Target: Methionine--tRNA ligase, a bacterial protein, of which the sequence may be a single domain: MNVEFEDLQKLEIRAGTIVLCENVKDSDKLLRLKVDFGGGETRTVFTGMAKWYKPKDLEGMQTIFLINIKPRKMMGEESRGMILAFDTPNDGKPVFLIPKDNAENGWRLI
Starting binder, a nanobody numbered sequentially along the chain shown: QVQLQESGGGLVQAGGSLRLSCAASGSDLSDYVITWYRQAPGKQREWVATMAPNGRTNYASSVEGRFTLSRDNAKNTVYLQMNSLKPEDTAVYYCNLYDKDGEYWGQGTQVTVSS

Co-folded model of the target and the binder:
């Protein structure tokens, strides 16, 4: 099914830097991220990546996030975004995307 | 408790250089993502550069190639070397880290670049 360019424009996808990544108590699947989108005020984002990634693998990484997804409660805390990655076959390790050249935190994906 | 102290700011002519320091007590800086931000009068605080625990660095496009992060673990200090300074770099510079208990900021150091 084809989408319109306007549909793409509805998604607010932005570069952000993971300034803190933690395992989540009582969860084998979740990582808690604190993500900076340019001003130092962070967003909490949860991701189900703990099977494949340790906190040290993600801390300091600049990658892309969908930030206008509806917030969800996760382990008693609000998740205000979604980290984006390539899915891989057979429930494999997701692959993150990084800017090829330097990017600003907060820049929007077009 | 973590305490961060910036130093090394001052007045410099355009084209000059300064080295900022972010020194910590109460925590080992090498365990954290260390971020520099800056804020000019009347502007929002903006990201400048980030150093990951593994030493990876990323820079804002406005400073890339002119600013360089380094870390001295023995002194528990992160440095921001600022070369080829421009009047647009005038701001208060802050270093920051986050841990499970909260966010920690230094008091800031003023950098003024005259034209």
């Amino acid at each position: 099914m084809n989408v319109e360019f306007e549909d793409l424009q509805k998604l607010e996808i932005r570069a952000g830097t993971i300034v803190l990544c933690e395992n989540v108590k009582d969860s084998d699947k979740l990582l808690r991220l604190k993500v900076d989108f340019g001003g130092g005020e962070t967003r909490t984002v949860f991701t189900g990546m703990a099977k494949w990634y340790k906190p040290k693998d993600l801390e300091g990484m600049q990658t892309i996030f969908l930030i206008n997804i509806k917030p969800r409660k996760m382990m008693g805390e609000e998740s205000r975004g979604m980290i984006l990655a390539f899915d891989t076959p057979n429930d494999g390790k997701p692959v993150f995307l990084i800017p090829k050249d330097n990017a600003e935190n907060g820049w929007r994906l077009i | 408790q973590v305490q961060l102290q910036e130093s090394g700011g001052g007045l410099v002519q355009a084209g000059g250089s300064l080295r900022l320091s972010c020194a910590a007590s109460g925590s080992d800086l090498s365990d954290y993502v260390i971020t520099w931000y800056r804020q000019a009068p009347g502007k929002q605080r903006e990201w400048v550069a980030t150093m990951a625990p593994n030493g990876r660095t990323n820079y804002a496009s406005s400073v890339e190639g002119r600013f360089t992060l380094s870390r001295d673990n023995a002194k528990n200090t992160v440095y921001l070397q600022m070369n080829s300074l421009k009047p647009e770099d005038t701001a208060v510079y802050y270093c920051n880290l986050y841990d499970k208990d909260g966010e920690y900021w230094g008091q800031g150091t003023q950098v003024t670049v005259s034209s």

Every structure and every ranking here comes from computation; nothing has been measured in the laboratory.

## T50K + Y59T + Y98W

Q: Two of these substitutions sit in the binder's CDR2 and one in its CDR3. What happens when T50 becomes lysine, Y59 becomes threonine and Y98 becomes tryptophan, all at once?

A: Predicted affinity decreases sharply, and the starting design remains the incumbent. In that design, T50 packs against target T17, Y59 only grazes target N102 and A103, and Y98 packs against target V19 and T42 while its side chain hydrogen-bonds to the backbone of target G40. The variant has no reliable predicted placement, so its new contacts cannot be read. Swapping tyrosine for tryptophan removes a hydroxyl, which may matter at 98, but the three substitutions share the blame.

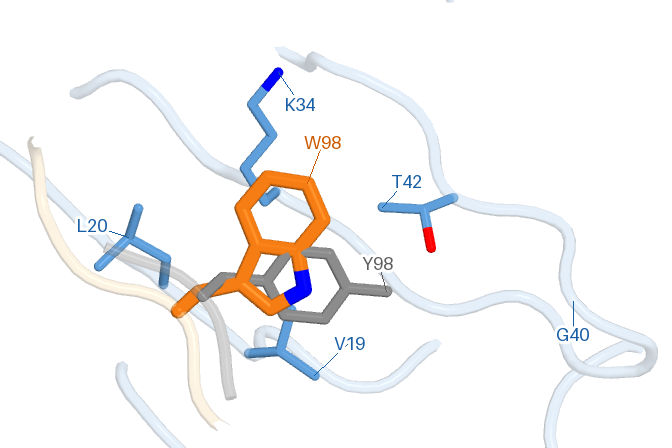
Close-up of Y98W, with the old side chain gray, the new one orange, and target residues V19, L20, K34, G40 and T42 blue. Dashes in these pictures mark polar contacts in a single prediction; the text counts only contacts that most of the models share.

## P53R

Q: P53 lies in CDR2. How does the binder fare when this compact, uncharged residue becomes a long, positively charged arginine?

A: The variant ranks better and becomes the incumbent, so P53R is carried forward. The old proline simply packs against target E59. The new arginine forms salt bridges with target E22 and E59, its side chain hydrogen-bonds to the backbone of target C21, and its own backbone bonds to E59. Some contacts are lost elsewhere, including the hydrogen bond from binder S61 to target E104. The likely reason for the gain is charge: a positive side chain suits a spot flanked by two acidic residues.

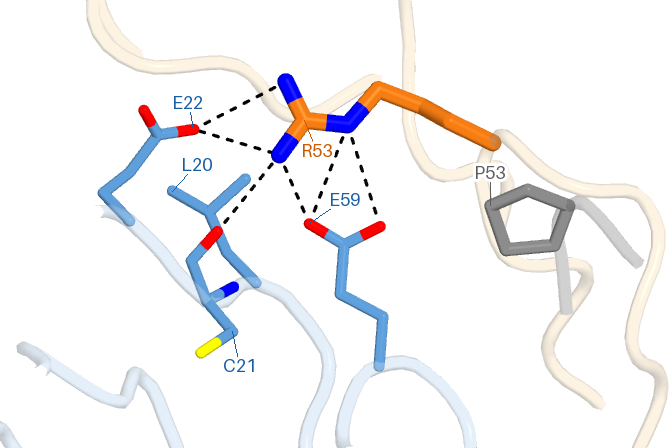
Close-up of P53R beside target residues L20, C21, E22 and E59.

## V33Y + R56V + D99I

Q: This variant changes one residue in each CDR: V33 in CDR1, R56 in CDR2 and D99 in CDR3. Where does it land against the incumbent?

A: It ranks far worse, and the incumbent stays. Binder V33 packs against target V19, L20 and E59. Binder R56 hydrogen-bonds through its side chain to the backbone of target D57 and E59 and packs on G60, while D99 makes only slight contact with L20. With all three replaced, the model finds no placement it can trust. Tyrosine is much larger than valine and may not fit at 33, but nothing here separates the three effects.

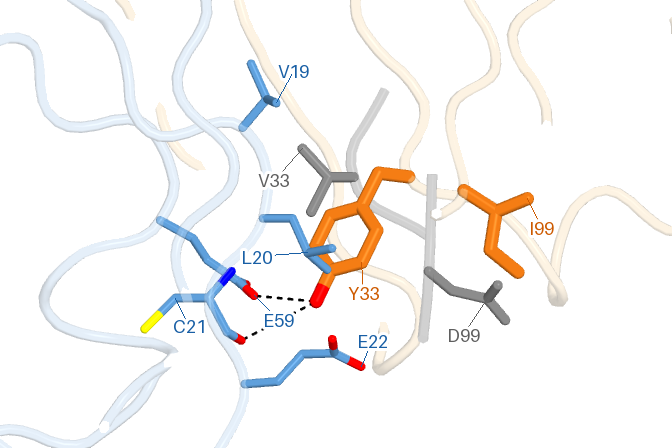
Close-up of V33Y and D99I, with target residues V19, L20, C21, E22 and E59.

## R56W

Q: Now R56 in CDR2 changes alone, from a flexible charged residue to a broad aromatic one. What does tryptophan do here?

A: Predicted affinity is far lower, so arginine stays. The incumbent's R56 reaches the backbone of target D57 and E59 with its side chain and packs on G60. The tryptophan variant yields no dependable pose, leaving no new contacts to compare. Sheer bulk is one possible reason, since tryptophan is a large, rigid side chain.

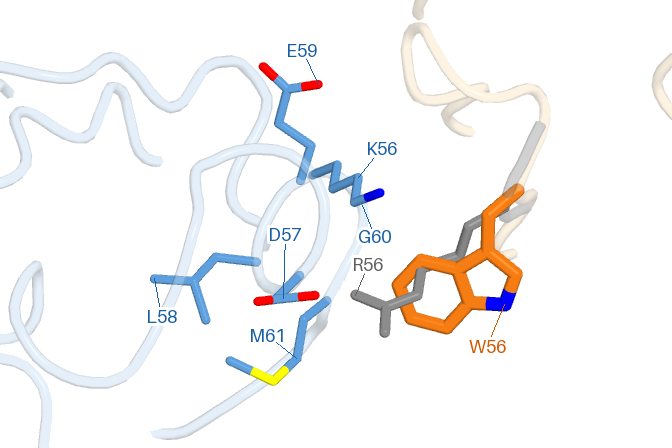
Close-up of R56W near target residues K56, D57, L58, E59, G60 and M61.

## R53N

Q: Position 53 in CDR2 comes up again. Can asparagine, which is polar but shorter and uncharged, stand in for arginine?

A: No: the variant ranks far worse, and the incumbent keeps R53. Asparagine retains a hydrogen bond to target E59 but loses both salt bridges, to E22 and E59, along with the bond to the backbone of C21. Nearby, binder V33 packs on target G60 rather than L20, and W47 recovers contacts with G38 and E104. Those recoveries do not rescue the ranking. The loss of positive charge beside two acidic residues is the probable cause.

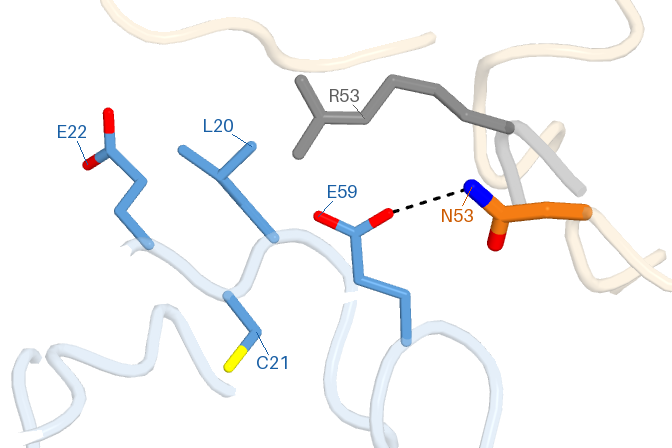
Close-up of R53N with target residues L20, C21, E22 and E59.

## D31K + R53P + D101T

Q: One substitution falls in each CDR: D31 in CDR1, R53 in CDR2 and D101 in CDR3. What is the combined effect?

A: Predicted affinity drops a long way, and none of the three is kept. In the incumbent, neither D31 nor D101 has a steady target contact, whereas R53 holds its salt bridges to target E22 and E59. Afterwards K31 brushes E59, P53 merely packs on E59, and T101 still touches nothing steadily. Losing the arginine's charge is a plausible contributor, consistent with R53N, though this variant cannot isolate it.

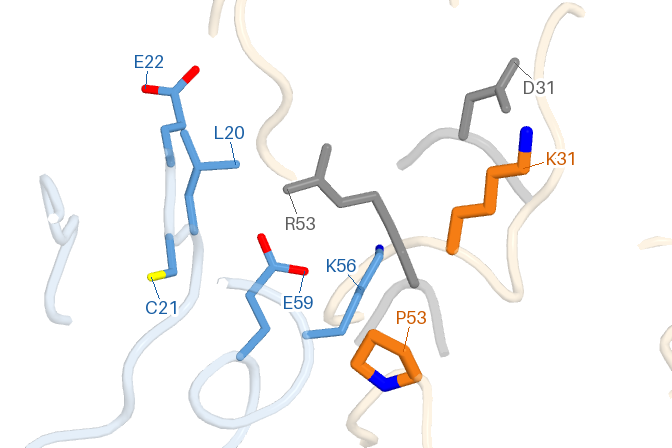
Close-up of R53P and D31K, with target residues L20, C21, E22, K56 and E59.

## R56F

Q: What if R56 in CDR2 becomes phenylalanine, an aromatic residue smaller than tryptophan?

A: The variant ranks far worse, and R56 is retained. This time the new contact is visible: F56 still packs on target G60, but the side-chain hydrogen bonds to the backbone of D57 and E59 are gone. Binder R53 also loses its salt bridge with target E22, and binder S61 no longer packs on W107. A bulky, nonpolar ring may be a poor match here, and the disturbance reaches beyond position 56.

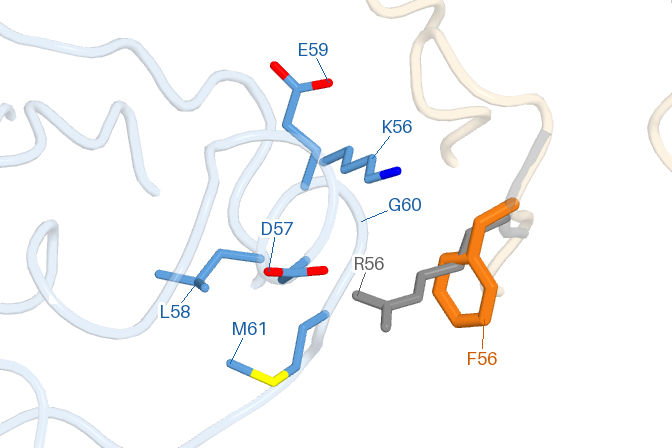
Close-up of R56F against target residues K56, D57, L58, E59, G60 and M61.

## R56K

Q: Lysine keeps the positive charge of R56 in CDR2. Is charge alone enough?

A: Apparently not, as predicted affinity falls steeply and the incumbent stands. The arginine's hydrogen bonds to the backbone of target D57 and E59, and its packing on G60, have no readable replacement, because the lysine variant lacks a trustworthy pose. Lysine matches arginine in charge but not in shape or hydrogen-bonding capacity. The contacts do not show which difference matters.

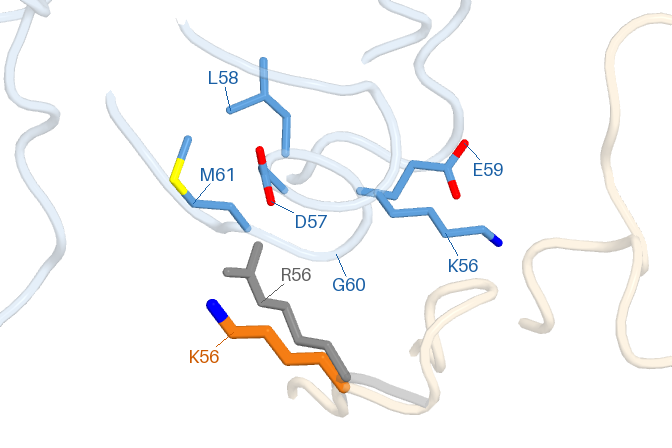
Close-up of R56K among target residues K56, D57, L58, E59, G60 and M61.

## T50V + N54S + Y59E

Q: Three CDR2 residues change together: T50 to valine, N54 to serine and Y59 to glutamate. How does the set compare with the incumbent?

A: It ranks better, and all three substitutions enter the new incumbent. T50 only skims target T17, V19 and G60, while V50 packs firmly on G60. N54 gives up a side-chain hydrogen bond to the backbone of target K56, leaving S54 in slight contact. At 59, the binder's backbone bonds to target N102 before and after. Elsewhere, binder Q44 gains contacts with G39, and E64 bonds to the backbone of N102. Valine's nonpolar side chain may help at 50, but the credit belongs to the set.

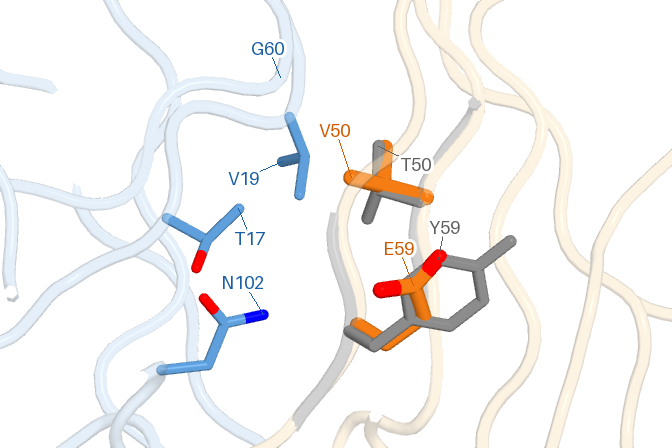
Close-up of T50V and Y59E with target residues T17, V19, G60 and N102.

## R56S

Q: Against this new background, R56 in CDR2 becomes serine, which is small, polar and uncharged. Does the ranking move?

A: Hardly: predicted affinity is about the same, and the incumbent is left unchanged. R56 now hydrogen-bonds through its side chain to the backbone of target D57 only. S56 loses that bond and lightly touches E59, while binder Q44 loses its hydrogen bond to the backbone of G39. So the arginine's bond does not look essential in this background. Serine's small size may make it easier to accommodate than the aromatic residues, although those were tried in an earlier background.

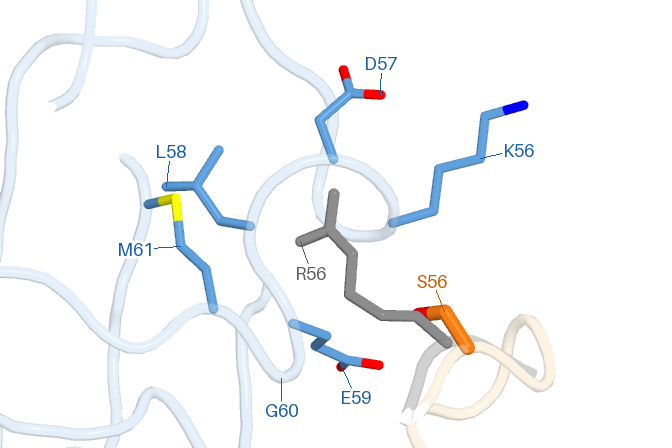
Close-up of R56S near target residues K56, D57, L58, E59, G60 and M61.

## A52T

Q: A52 is a small CDR2 residue. What follows when it becomes threonine, which is slightly larger and carries a hydroxyl?

A: The variant ranks worse, and A52 stays. Both residues pack on target E59, so the direct contact barely changes. The differences lie around it: binder V33 loses its packing on L20, Y37 its hydrogen bond to D36, and R53 its backbone bond to E59, while R56 gains a bond to the backbone of K56. Threonine's extra size may push neighboring residues out of their preferred positions.

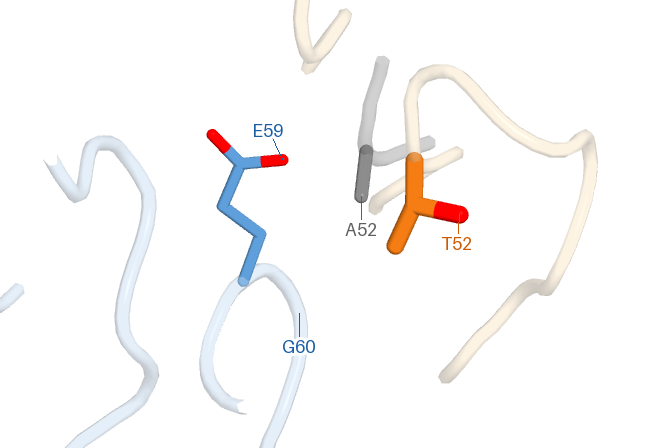
Close-up of A52T beside target residues E59 and G60.

## D31K

Q: D31 in CDR1 now changes alone, from negative to positive. Can a residue without a steady target contact affect the ranking?

A: It can: predicted affinity increases, and D31K joins the incumbent. Neither D31 nor K31 holds a steady contact with the target. The recorded changes elsewhere are losses, namely the hydrogen bond from binder Y37 to target D36 and the packing of binder K100 on E22. The contacts therefore do not explain the gain. A longer-range charge effect, with lysine better suited than aspartate to a target surface containing E22 and E59, is only a possibility.

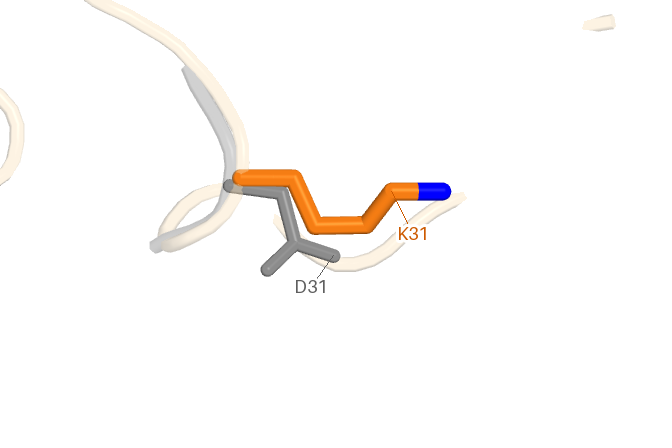
Close-up of D31K, where no target residue is close enough to be drawn.

## V33I + A52F + K100N

Q: Here V33 in CDR1 becomes isoleucine, A52 in CDR2 phenylalanine and K100 in CDR3 asparagine. What is the result?

A: The variant ranks far worse, so the incumbent is unchanged. It starts from V33 packing on target V19, L20 and E59, A52 packing on E59, and the backbone of K100 bonding to E22. The prediction then fails to settle on a credible arrangement. Added bulk at 33 and 52 is a reasonable suspect, especially the large ring at 52, but the effects cannot be separated.

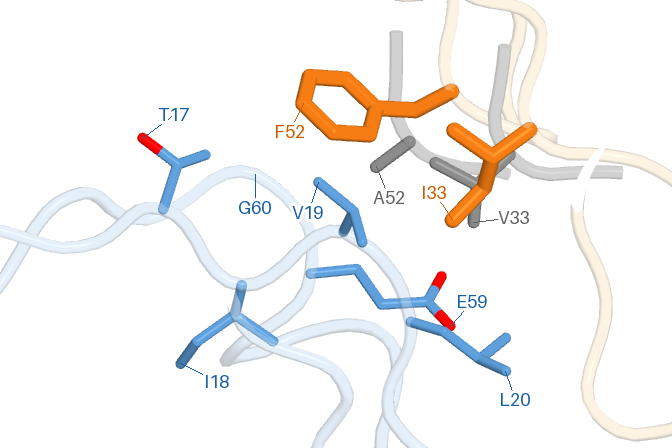
Close-up of V33I and A52F with target residues T17, I18, V19, L20, E59 and G60.

## V33L

Q: V33 in CDR1 changes alone to leucine, which is equally nonpolar but slightly larger. Is that close enough?

A: Predicted affinity is far lower, and valine remains. V33 packs on target V19, L20 and E59; with leucine, no pose is confident enough to interpret. Since both residues are nonpolar, size or shape is the likelier problem than polarity.

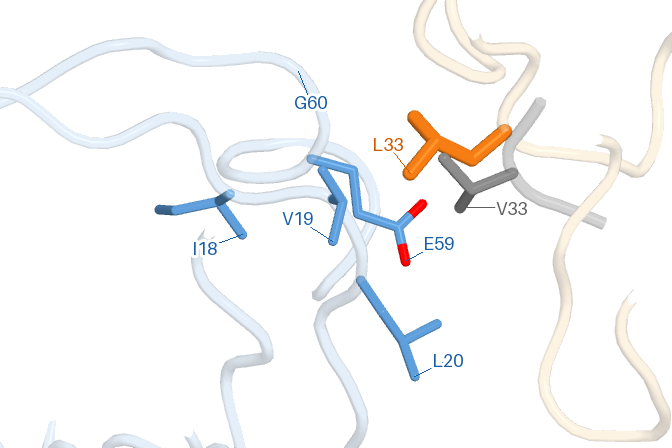
Close-up of V33L against target residues I18, V19, L20, E59 and G60.

## T35V + Y98R + K100V

Q: T35 in CDR1 becomes valine, while Y98 and K100 in CDR3 become arginine and valine. How does the trio do?

A: It ranks worse, though not drastically so, and the incumbent holds. V35 packs on target V19, which T35 merely grazes. R98 keeps V19 but loses the tyrosine's packing on L20 and K34. V100 packs on E22 in place of the backbone hydrogen bond made by K100. Binder Y37 gains contacts with D36 and G40, yet the total still falls short. Placing arginine near the target's positive K34 may be unfavorable, but the three changes remain entangled.

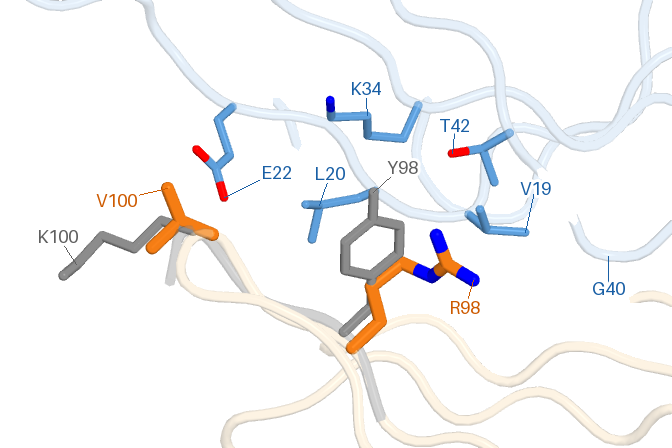
Close-up of Y98R and K100V with target residues V19, L20, E22, K34, G40 and T42.

## V50P

Q: V50 in CDR2 becomes proline, another nonpolar residue but a rigid one. What does that do?

A: Predicted affinity decreases sharply, and V50 is kept. Valine packs on target G60; the proline variant gives no pose worth reading. Proline's ring restricts the binder's backbone, which may disturb this part of CDR2.

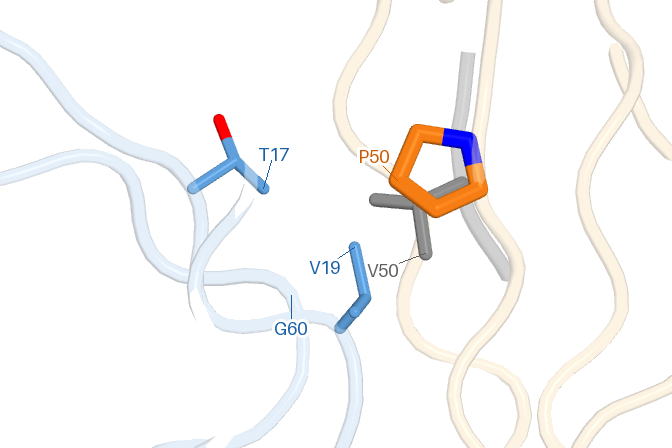
Close-up of V50P near target residues T17, V19 and G60.

## The final design

The last incumbent is the overall best. It carries D31K, T50V, P53R, N54S and Y59E, and ranks far better than the start.

Final binder: QVQLQESGGGLVQAGGSLRLSCAASGSDLSKYVITWYRQAPGKQREWVAVMARSGRTNEASSVEGRFTLSRDNAKNTVYLQMNSLKPEDTAVYYCNLYDKDGEYWGQGTQVTVSS

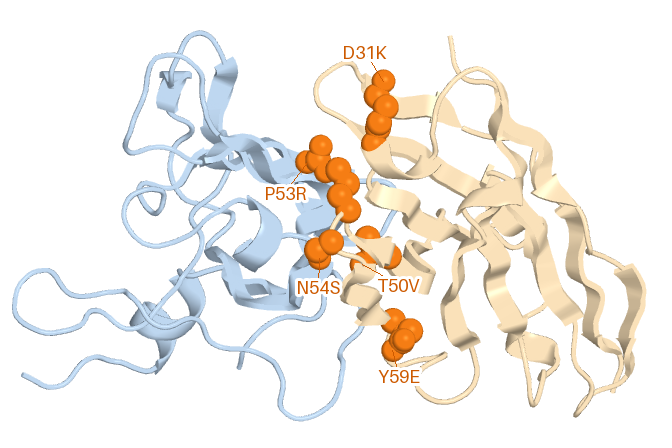
The whole final complex, with the target pale blue, the binder pale orange, and the side chains that differ from the start shown as orange spheres.

## What this target wants from a binder

Q: Which binder positions carry the interface, and what does each one need?

A: The predictions favor a positive, arginine-like side chain at 53, facing target E22 and E59; asparagine alone is much worse. At 33 they favor valine: leucine alone fails, and larger residues fail in combinations. Position 52 favors small alanine, with threonine worse even alone. At 50, valine belongs to a successful set, while proline alone is strongly disfavored.

Other lessons are looser. At 56, tryptophan, phenylalanine and lysine all do badly, yet serine roughly ties with arginine in a later background, so arginine is a safe choice rather than a proven need. Lysine at 31 helps for reasons the contacts do not reveal. Tyrosine at 98 and lysine at 100 look worth keeping, but their replacements were tested only in combinations. Serine at 54 and glutamate at 59 share credit with valine at 50.

Around this core, binder R45, N58, S61, S62 and E64 contact target G39, G40, G60 and the N102–E104 stretch. None was varied, so their importance is untested. What the predictions advise against is added bulk at 33 or 52, aromatic residues at 56, proline at 50, and loss of the positive charge at 53.